A phenylalanine on a helix of the bacterial endoribonuclease YbeY lay at the centre of this site, with a glutamate on one side and a leucine on the other. Facing it was a helical minibinder of 83 residues.

The target sequence: MEPRRPVEVVWERGDPAEFSVNLEELAARVLDGEGAPRARRLVIVVTDDEAVRALNREFLGIDEPTDVLSFPYEGAEEFPGTEELPWGEIFVALPTVERQAAEYGLPPAKELEHVVVHGILHLCGYDHTAGPEEEARMRAREEHYLGDLGPAHGHRTP

The starting binder: MSERDLYKFGYLVGLIGRFLSLSEEDEEALKKTVKKMRTVIPKIREEVEDEVIRELFEEIMRADDLETIRELVARLREELKAQ

Predicted structure:
């Protein structure tokens, strides 16, 4: 039996049973497909708009709402005092995701899955704002994990 | 150092690694990463007592070109590892 990837999902808002999603399994598939380090923890926090906005302000100096924030910590384990930090953290503003899903005419679960995959790809080094070629590369990976996303899927990400 | 300051430090380390791994030709990505480092550095420099590291922080904030910034960031990484 192969060891499972250490993916931790914390639901501060919402409930996985109500959304019919398995973000741990989804994240593990993305991490496997991208060749991410197997021994390092990924933490996904599903939380409210205020918490994400506060993190955006505190870490990025942007006092604005956003649907997802991704914080890479790769390399930090080599430094004293940071050995226990995860490989990365993703914070999802669930109410914003729900509003986006409604705007796109999609089930909230589908939008949540897309936002999580999008956030993990950012941790892996993809940057859709680096031009049309990188945007297309990132979109192709998202569709690899989730299937055809259609024309309505746009994301605002830092 | 608070738990939140520890995470900001970890994030800075992650940004340093990302910056140094990028191709020198990826100017837009390099500039975005510099902007993120420059946002985080002021939020943690008050918690850093090492004078060499504090000096490197200030030099990174002041530098005008990516080549100079790359040299400074590489030196910062080495100084952080020496702690």
């Amino acid at each position: 039996m192969e060891p499972r990837r250490p993916v931790e999902v914390v639901w501060e808002r919402g409930d996985p049973a109500e959304f019919s999603v398995n973000l741990e399994e989804l994240a593990a598939r993305v991490l496997d497909g991208e060749g991410a380090p197997r021994a390092r923890r990924l933490v996904i926090v599903v939380t409210d708009d205020e918490a994400v906005r506060a993190l955006n302000r505190e870490f990025l100096g942007i006092d604005e709402p956003t649907d997802v924030l991704s914080f890479p910590y790769e390399g930090a384990e080599e430094f004293p005092g940071t050995e226990e930090l995860p490989w990365g953290e993703i914070f999802v503003a669930l109410p914003t995701v729900e509003r986006q899903a409604a705007e796109y005419g999609l089930p909230p679960a589908k939008e949540l899955e897309h936002v999580v995959v999008h956030g993990i790809l950012h941790l892996c080094g993809y940057d859709h704002t680096a031009g049309p070629e990188e945007e297309a590369r990132m979109r192709a990976r998202e569709e690899h994990y989730l299937g055809d996303l259609g024309p309505a899927h746009g994301h605002r990400t830092p | 150092m608070s738990e939140r300051d520890l995470y900001k430090f970890g994030y800075l380390v992650g940004l340093i690694g990302r910056f140094l791994s990028l191709s020198e030709e990826d100017e837009e990505a390099l500039k975005k990463t510099v902007k993120k480092m420059r946002t985080v550095i002021p939020k943690i420099r008050e918690e850093v007592e090492d004078e060499v590291i504090r000096e490197l922080f200030e030099e990174i904030m002041r530098a005008d070109d990516l080549e100079t910034i790359r040299e400074l960031v590489a030196r910062l990484r080495e100084e952080l590892k020496a702690q």

Every structure and every verdict on binding here came from computation, with nothing measured.

The binder's first helix ran from that phenylalanine, target F59, past Y73 to the loop bearing F79. Its second helix reached target L60 and D127, and its fourth met E78 and F79. Each variant was built on the baseline, the best design up to that point. Edited residues always belong to the binder, and the residues they touch to the target.

The first variant, F9W/Y11N, replaced F9, which rested on F79 and T82, and Y11, which lay against F59, L60, F71, P72 and Y73. Predicted binding was much weaker. The binder could not be placed with confidence. Removing a ring from so hydrophobic a patch was a plausible cause, though the bulkier tryptophan may have contributed.

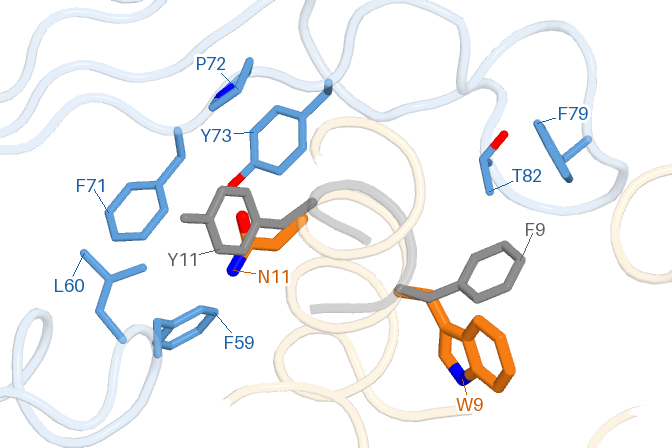
F9W/Y11N near target F59, Y73 and F79, with old side chains gray, new ones orange and target residues blue. Each close-up shows one of several predicted models, with close polar atoms joined by dashes; the text follows the consensus of the predictions, so the two can differ.

In K81M/Q83F, the original lysine leaned on F79 and the terminal glutamine grazed P80. This variant was predicted to bind more weakly. M81 still met F79 and F83 only grazed P80, so the added hydrophobic surface apparently found little to cover.

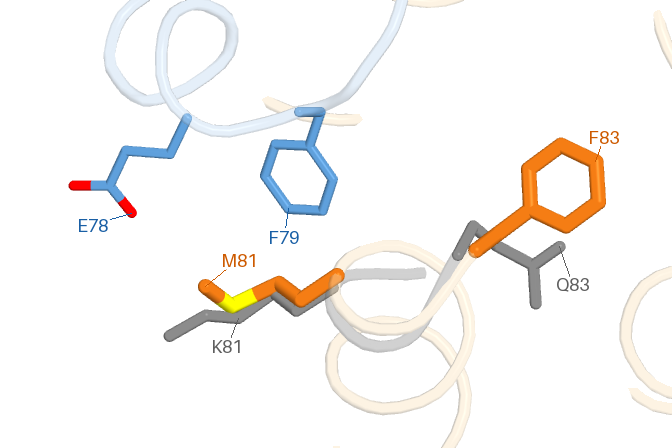
K81M/Q83F beside target E78 and F79.

L6R/K32R altered a leucine against G81 and T82, and a lysine that paired with D127 and hydrogen-bonded to T129. Predicted binding was essentially unchanged. R6 kept the leucine's partners, while R32 held the salt bridge and traded T129 for contact with A130. Position 6 seemed to tolerate charge.

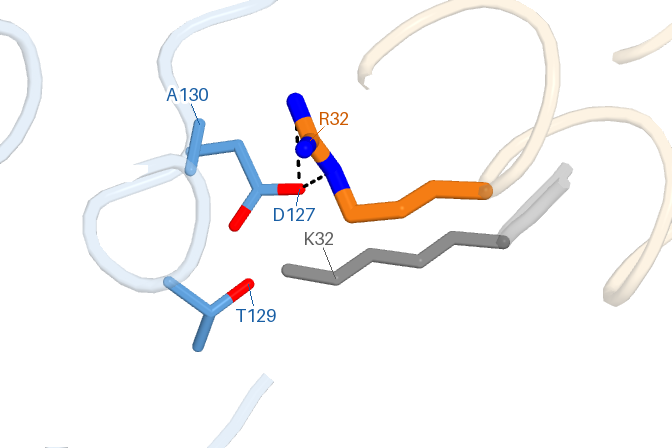
K32R with target D127, T129 and A130.

Next came G10N/V13L, where the glycine had lain near P72, Y73, A76 and L85, and the valine against G75, A76 and F79. Predicted binding weakened sharply. N10 pressed on Y73 and L85, L13 missed G75, and binder R4 lost E58 and F59. Extra bulk may have displaced the helix, but either edit could have been responsible.

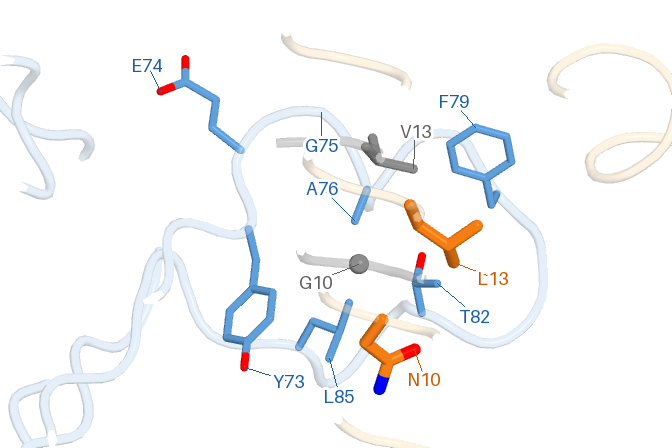
G10N/V13L among target Y73, A76, F79 and L85.

Y11F/V13I took the hydroxyl from the ring lying between F59 and Y73, and enlarged the valine on G75, A76 and F79. Predicted binding was stronger, and this became the baseline. Both residues kept their partners. Phenylalanine may have spared the cost of burying a hydroxyl, or isoleucine may have filled its space better.

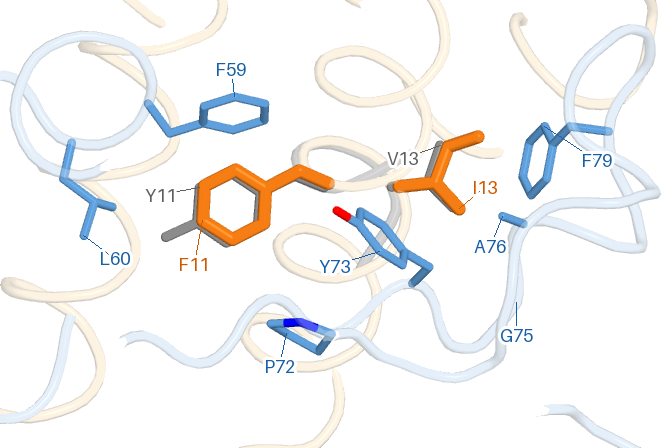
Y11F/V13I against target F59, Y73, A76 and F79.

K32R/V40T changed the lysine hydrogen-bonded to T129 and a valine at the fringe of F59. Weaker predicted binding followed. R32 paired with D127 in place of T129, T40 stayed peripheral, and binder R18 lost its backbone hydrogen bonds to target H122 and L123. Since K32R had appeared in a neutral variant, suspicion leaned toward the polar threonine.

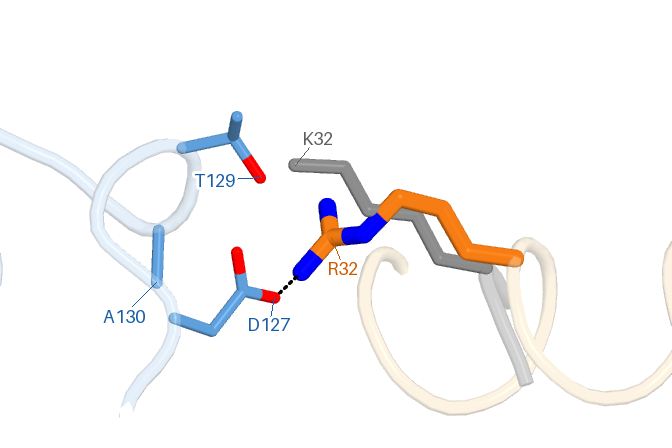
K32R near target D127 and T129.

In K8E/I13M, the lysine had lain on E58 and F59, forming a salt bridge with the former, and the isoleucine on G75, A76 and F79. The model predicted far weaker binding. E8 retained only F59, and M13 left G75. An acid placed beside E58 probably turned attraction into repulsion.

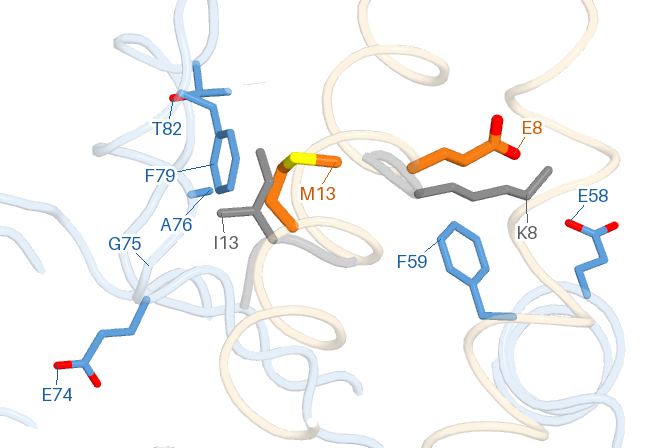
K8E/I13M with target E58, F59, A76 and F79.

I13M/A29V changed the same isoleucine along with an alanine that skirted D127. Binding was predicted to be weaker. M13 again missed G75, and V29 merely brushed A130, making the flexible methionine the likelier cause.

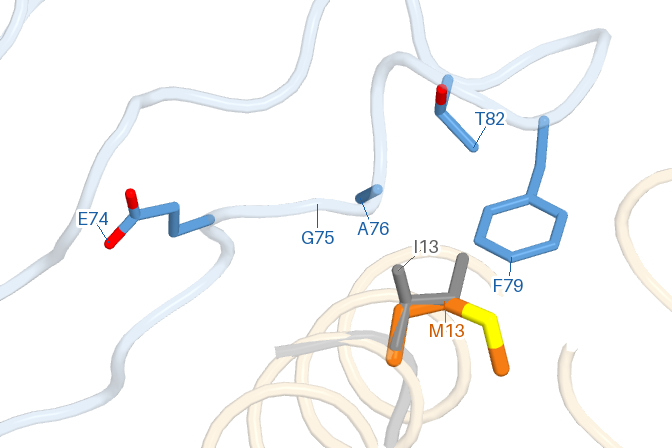
I13M facing target G75, A76 and F79.

I13M/K36F combined that edit with replacement of a lysine resting on L60. Here too, predicted binding weakened. F36 stayed on L60, and M13 touched A76, F79 and T82. The recurring losses suggested that position 13 preferred a compact side chain branched near the backbone, although methionine was never tested alone.

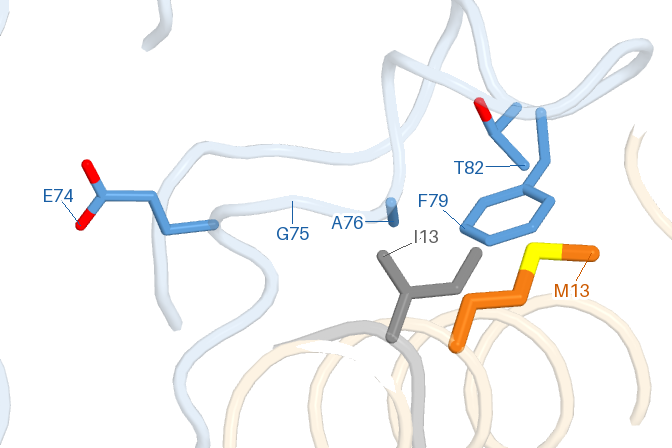
I13M near target A76, F79 and T82.

L6V/G14I involved two marginal contacts, the leucine near G81, T82 and L85 and the glycine near P72, Y73 and E74. Predicted binding held about level. V6 settled on L85 and I14 on P72, Y73 and A76, but binder R4 moved from E58 to E89. The gains and losses may have cancelled.

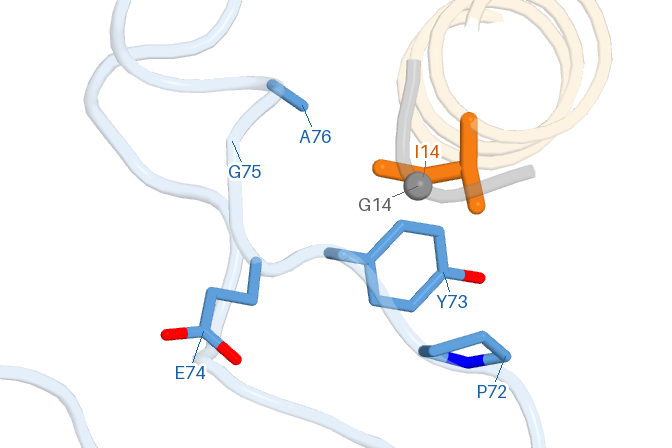
G14I over target P72, Y73 and A76.

G14N alone gave a polar side chain to the glycine beside P72, Y73 and E74. The prediction was for stronger binding, so the edit was carried forward. N14 lay on P72 and Y73 and hydrogen-bonded to the backbone of E74, while binder R4 again moved to E89. A short amide apparently suited this spot by both covering surface and satisfying a backbone group.

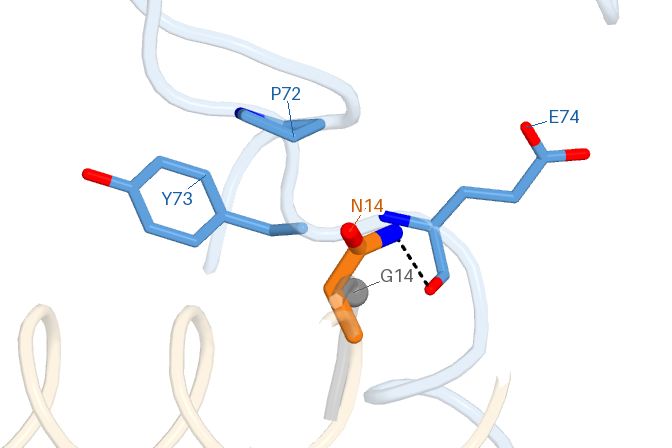
G14N alongside target P72, Y73 and E74.

N14K/L80Q replaced that asparagine and a leucine resting on F79. Predicted binding became much weaker. No reliable arrangement of the complex emerged, leaving the cause open. Lysine may have been too long for the backbone hydrogen bond, and glutamine a poor partner for an aromatic ring.

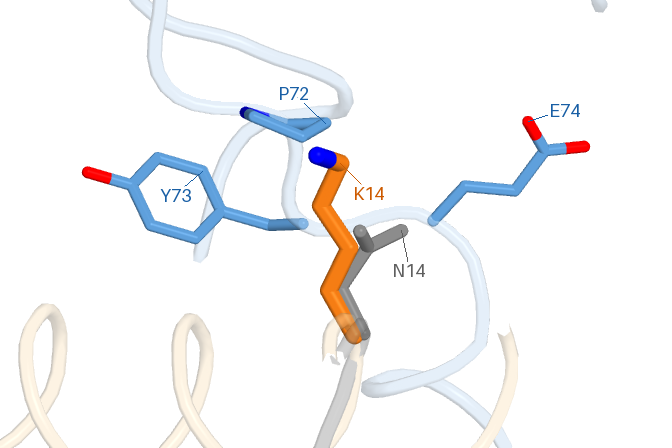
N14K near target P72, Y73 and E74, with the variant overlaid on the earlier design's pose.

F11N/L80M changed the ring spanning F59, L60, F71, P72 and Y73, plus the leucine on F79. The result was weaker predicted binding. M80 kept F79, whereas N11 touched Y73 and hydrogen-bonded to the backbone of P72 but gave up the rest. That bond seemed poor compensation for the lost hydrophobic cover.

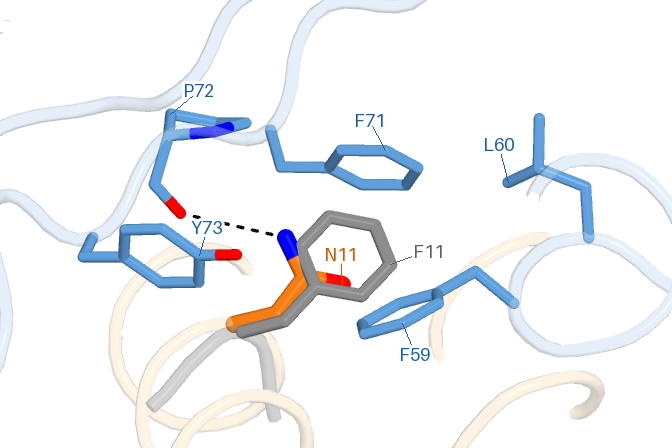
F11N among target F59, L60, F71, P72 and Y73.

L6K/L8 substitutions came next as L6K/K8L, exchanging a leucine on T82 and L85 with the lysine that touched F59 and paired with E58. Predicted binding grew stronger, giving a new baseline. K6 touched L85, L8 lay on E58 and F59, and binder R4 returned from E89 to pair with E58. Leucine perhaps covered F59 better while the arginine supplied the charge, though neither edit was isolated.

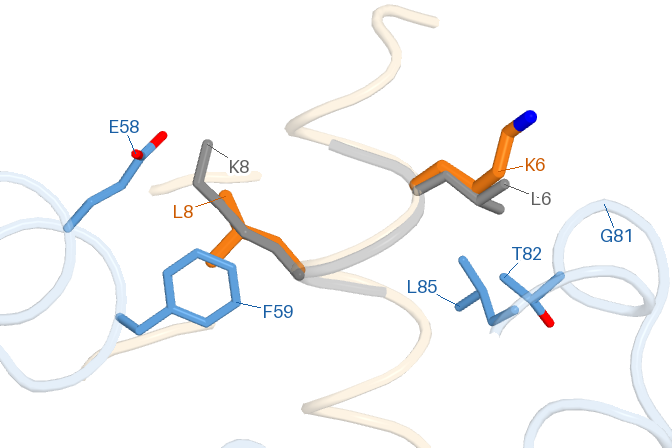
L6K/K8L with target E58, F59, T82 and L85.

L8N put an amide of similar size in place of the leucine on E58 and F59. By itself, it made predicted binding far weaker. N8 reached only F59, and binder F11 lost L60. Position 8 apparently needed a substantial hydrocarbon surface, which both leucine and the stem of lysine had offered.

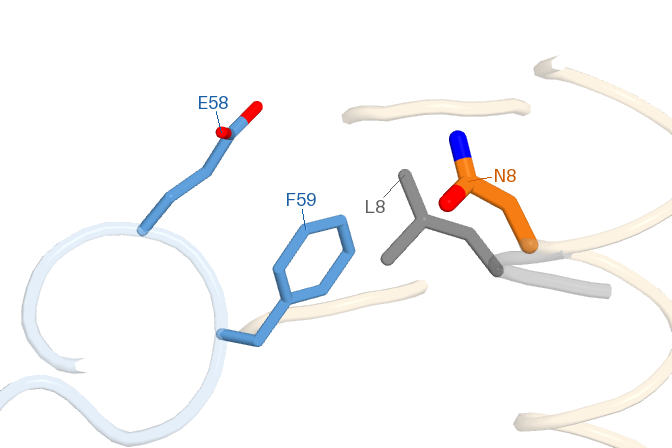
L8N beside target E58 and F59.

In Y7L/L80K, the tyrosine had spanned F59, Y73, L85, P86 and E89, and the leucine had rested on F79. The variant bound more weakly in the prediction. K80 still met F79, but L7 kept only F59 and Y73. The shorter reach at position 7 was a likely cause, with the new charge at 80 another possibility.

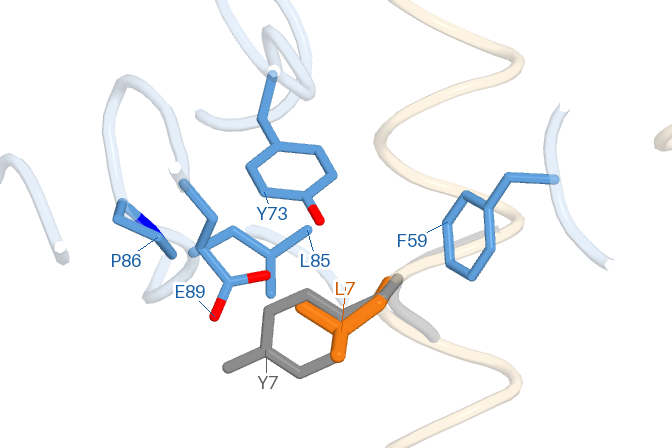
Y7L amid target F59, Y73, L85, P86 and E89.

K6E/L8A reversed the charge of the lysine on L85 and shortened the leucine on E58 and F59. Predicted binding was weaker. E6 stayed on L85, A8 touched only F59, and binder R4 left E58 for E89. Alanine was probably too small, although an acid near this acidic site may also have hurt.

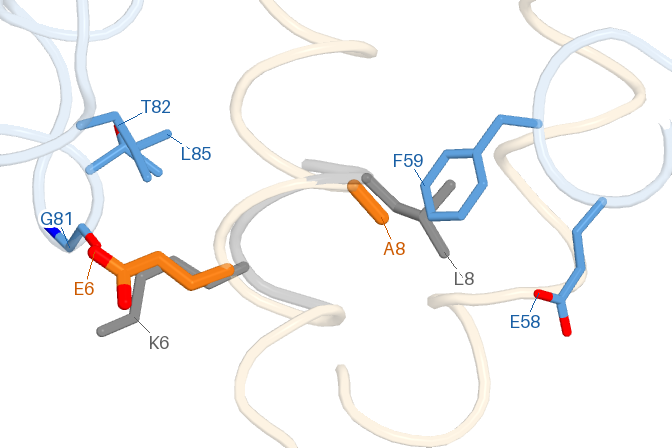
K6E/L8A near target E58, F59 and L85.

The best design overall carried L6K/K8L/Y11F/V13I/G14N. Its predicted binding was far stronger than that of the starting binder, and its interface was modelled with confidence.

The final binder: MSERDKYLFGFLINLIGRFLSLSEEDEEALKKTVKKMRTVIPKIREEVEDEVIRELFEEIMRADDLETIRELVARLREELKAQ

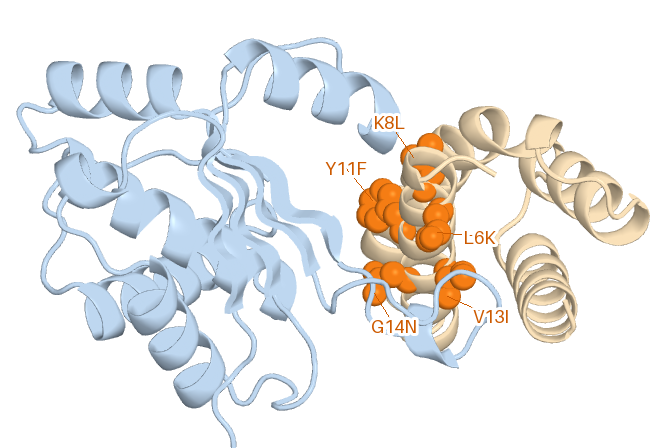
The final complex, with the target pale blue, the binder pale orange and side chains that differ from the start as orange spheres.

The predictions favored an interface carried by the binder's first helix. Around target F59 and Y73, they preferred aromatic rings at binder positions 7 and 11 and leucine at 8. Isoleucine suited position 13, against A76 and F79, and asparagine suited 14, where it could bond to the backbone of E74. Position 6 was more forgiving. At the edges, binder R4, K32, R77 and K81 paired with target E58, D127 and E78, while binder L80 helped cover F79.

The clearest thing to avoid was a small polar residue at position 8. Judging from combined edits, the predictions also disfavored an acid or alanine there, loss of the ring at 7 or 11, bulk at 10, leucine or methionine at 13, lysine at 14 and polar residues at 80.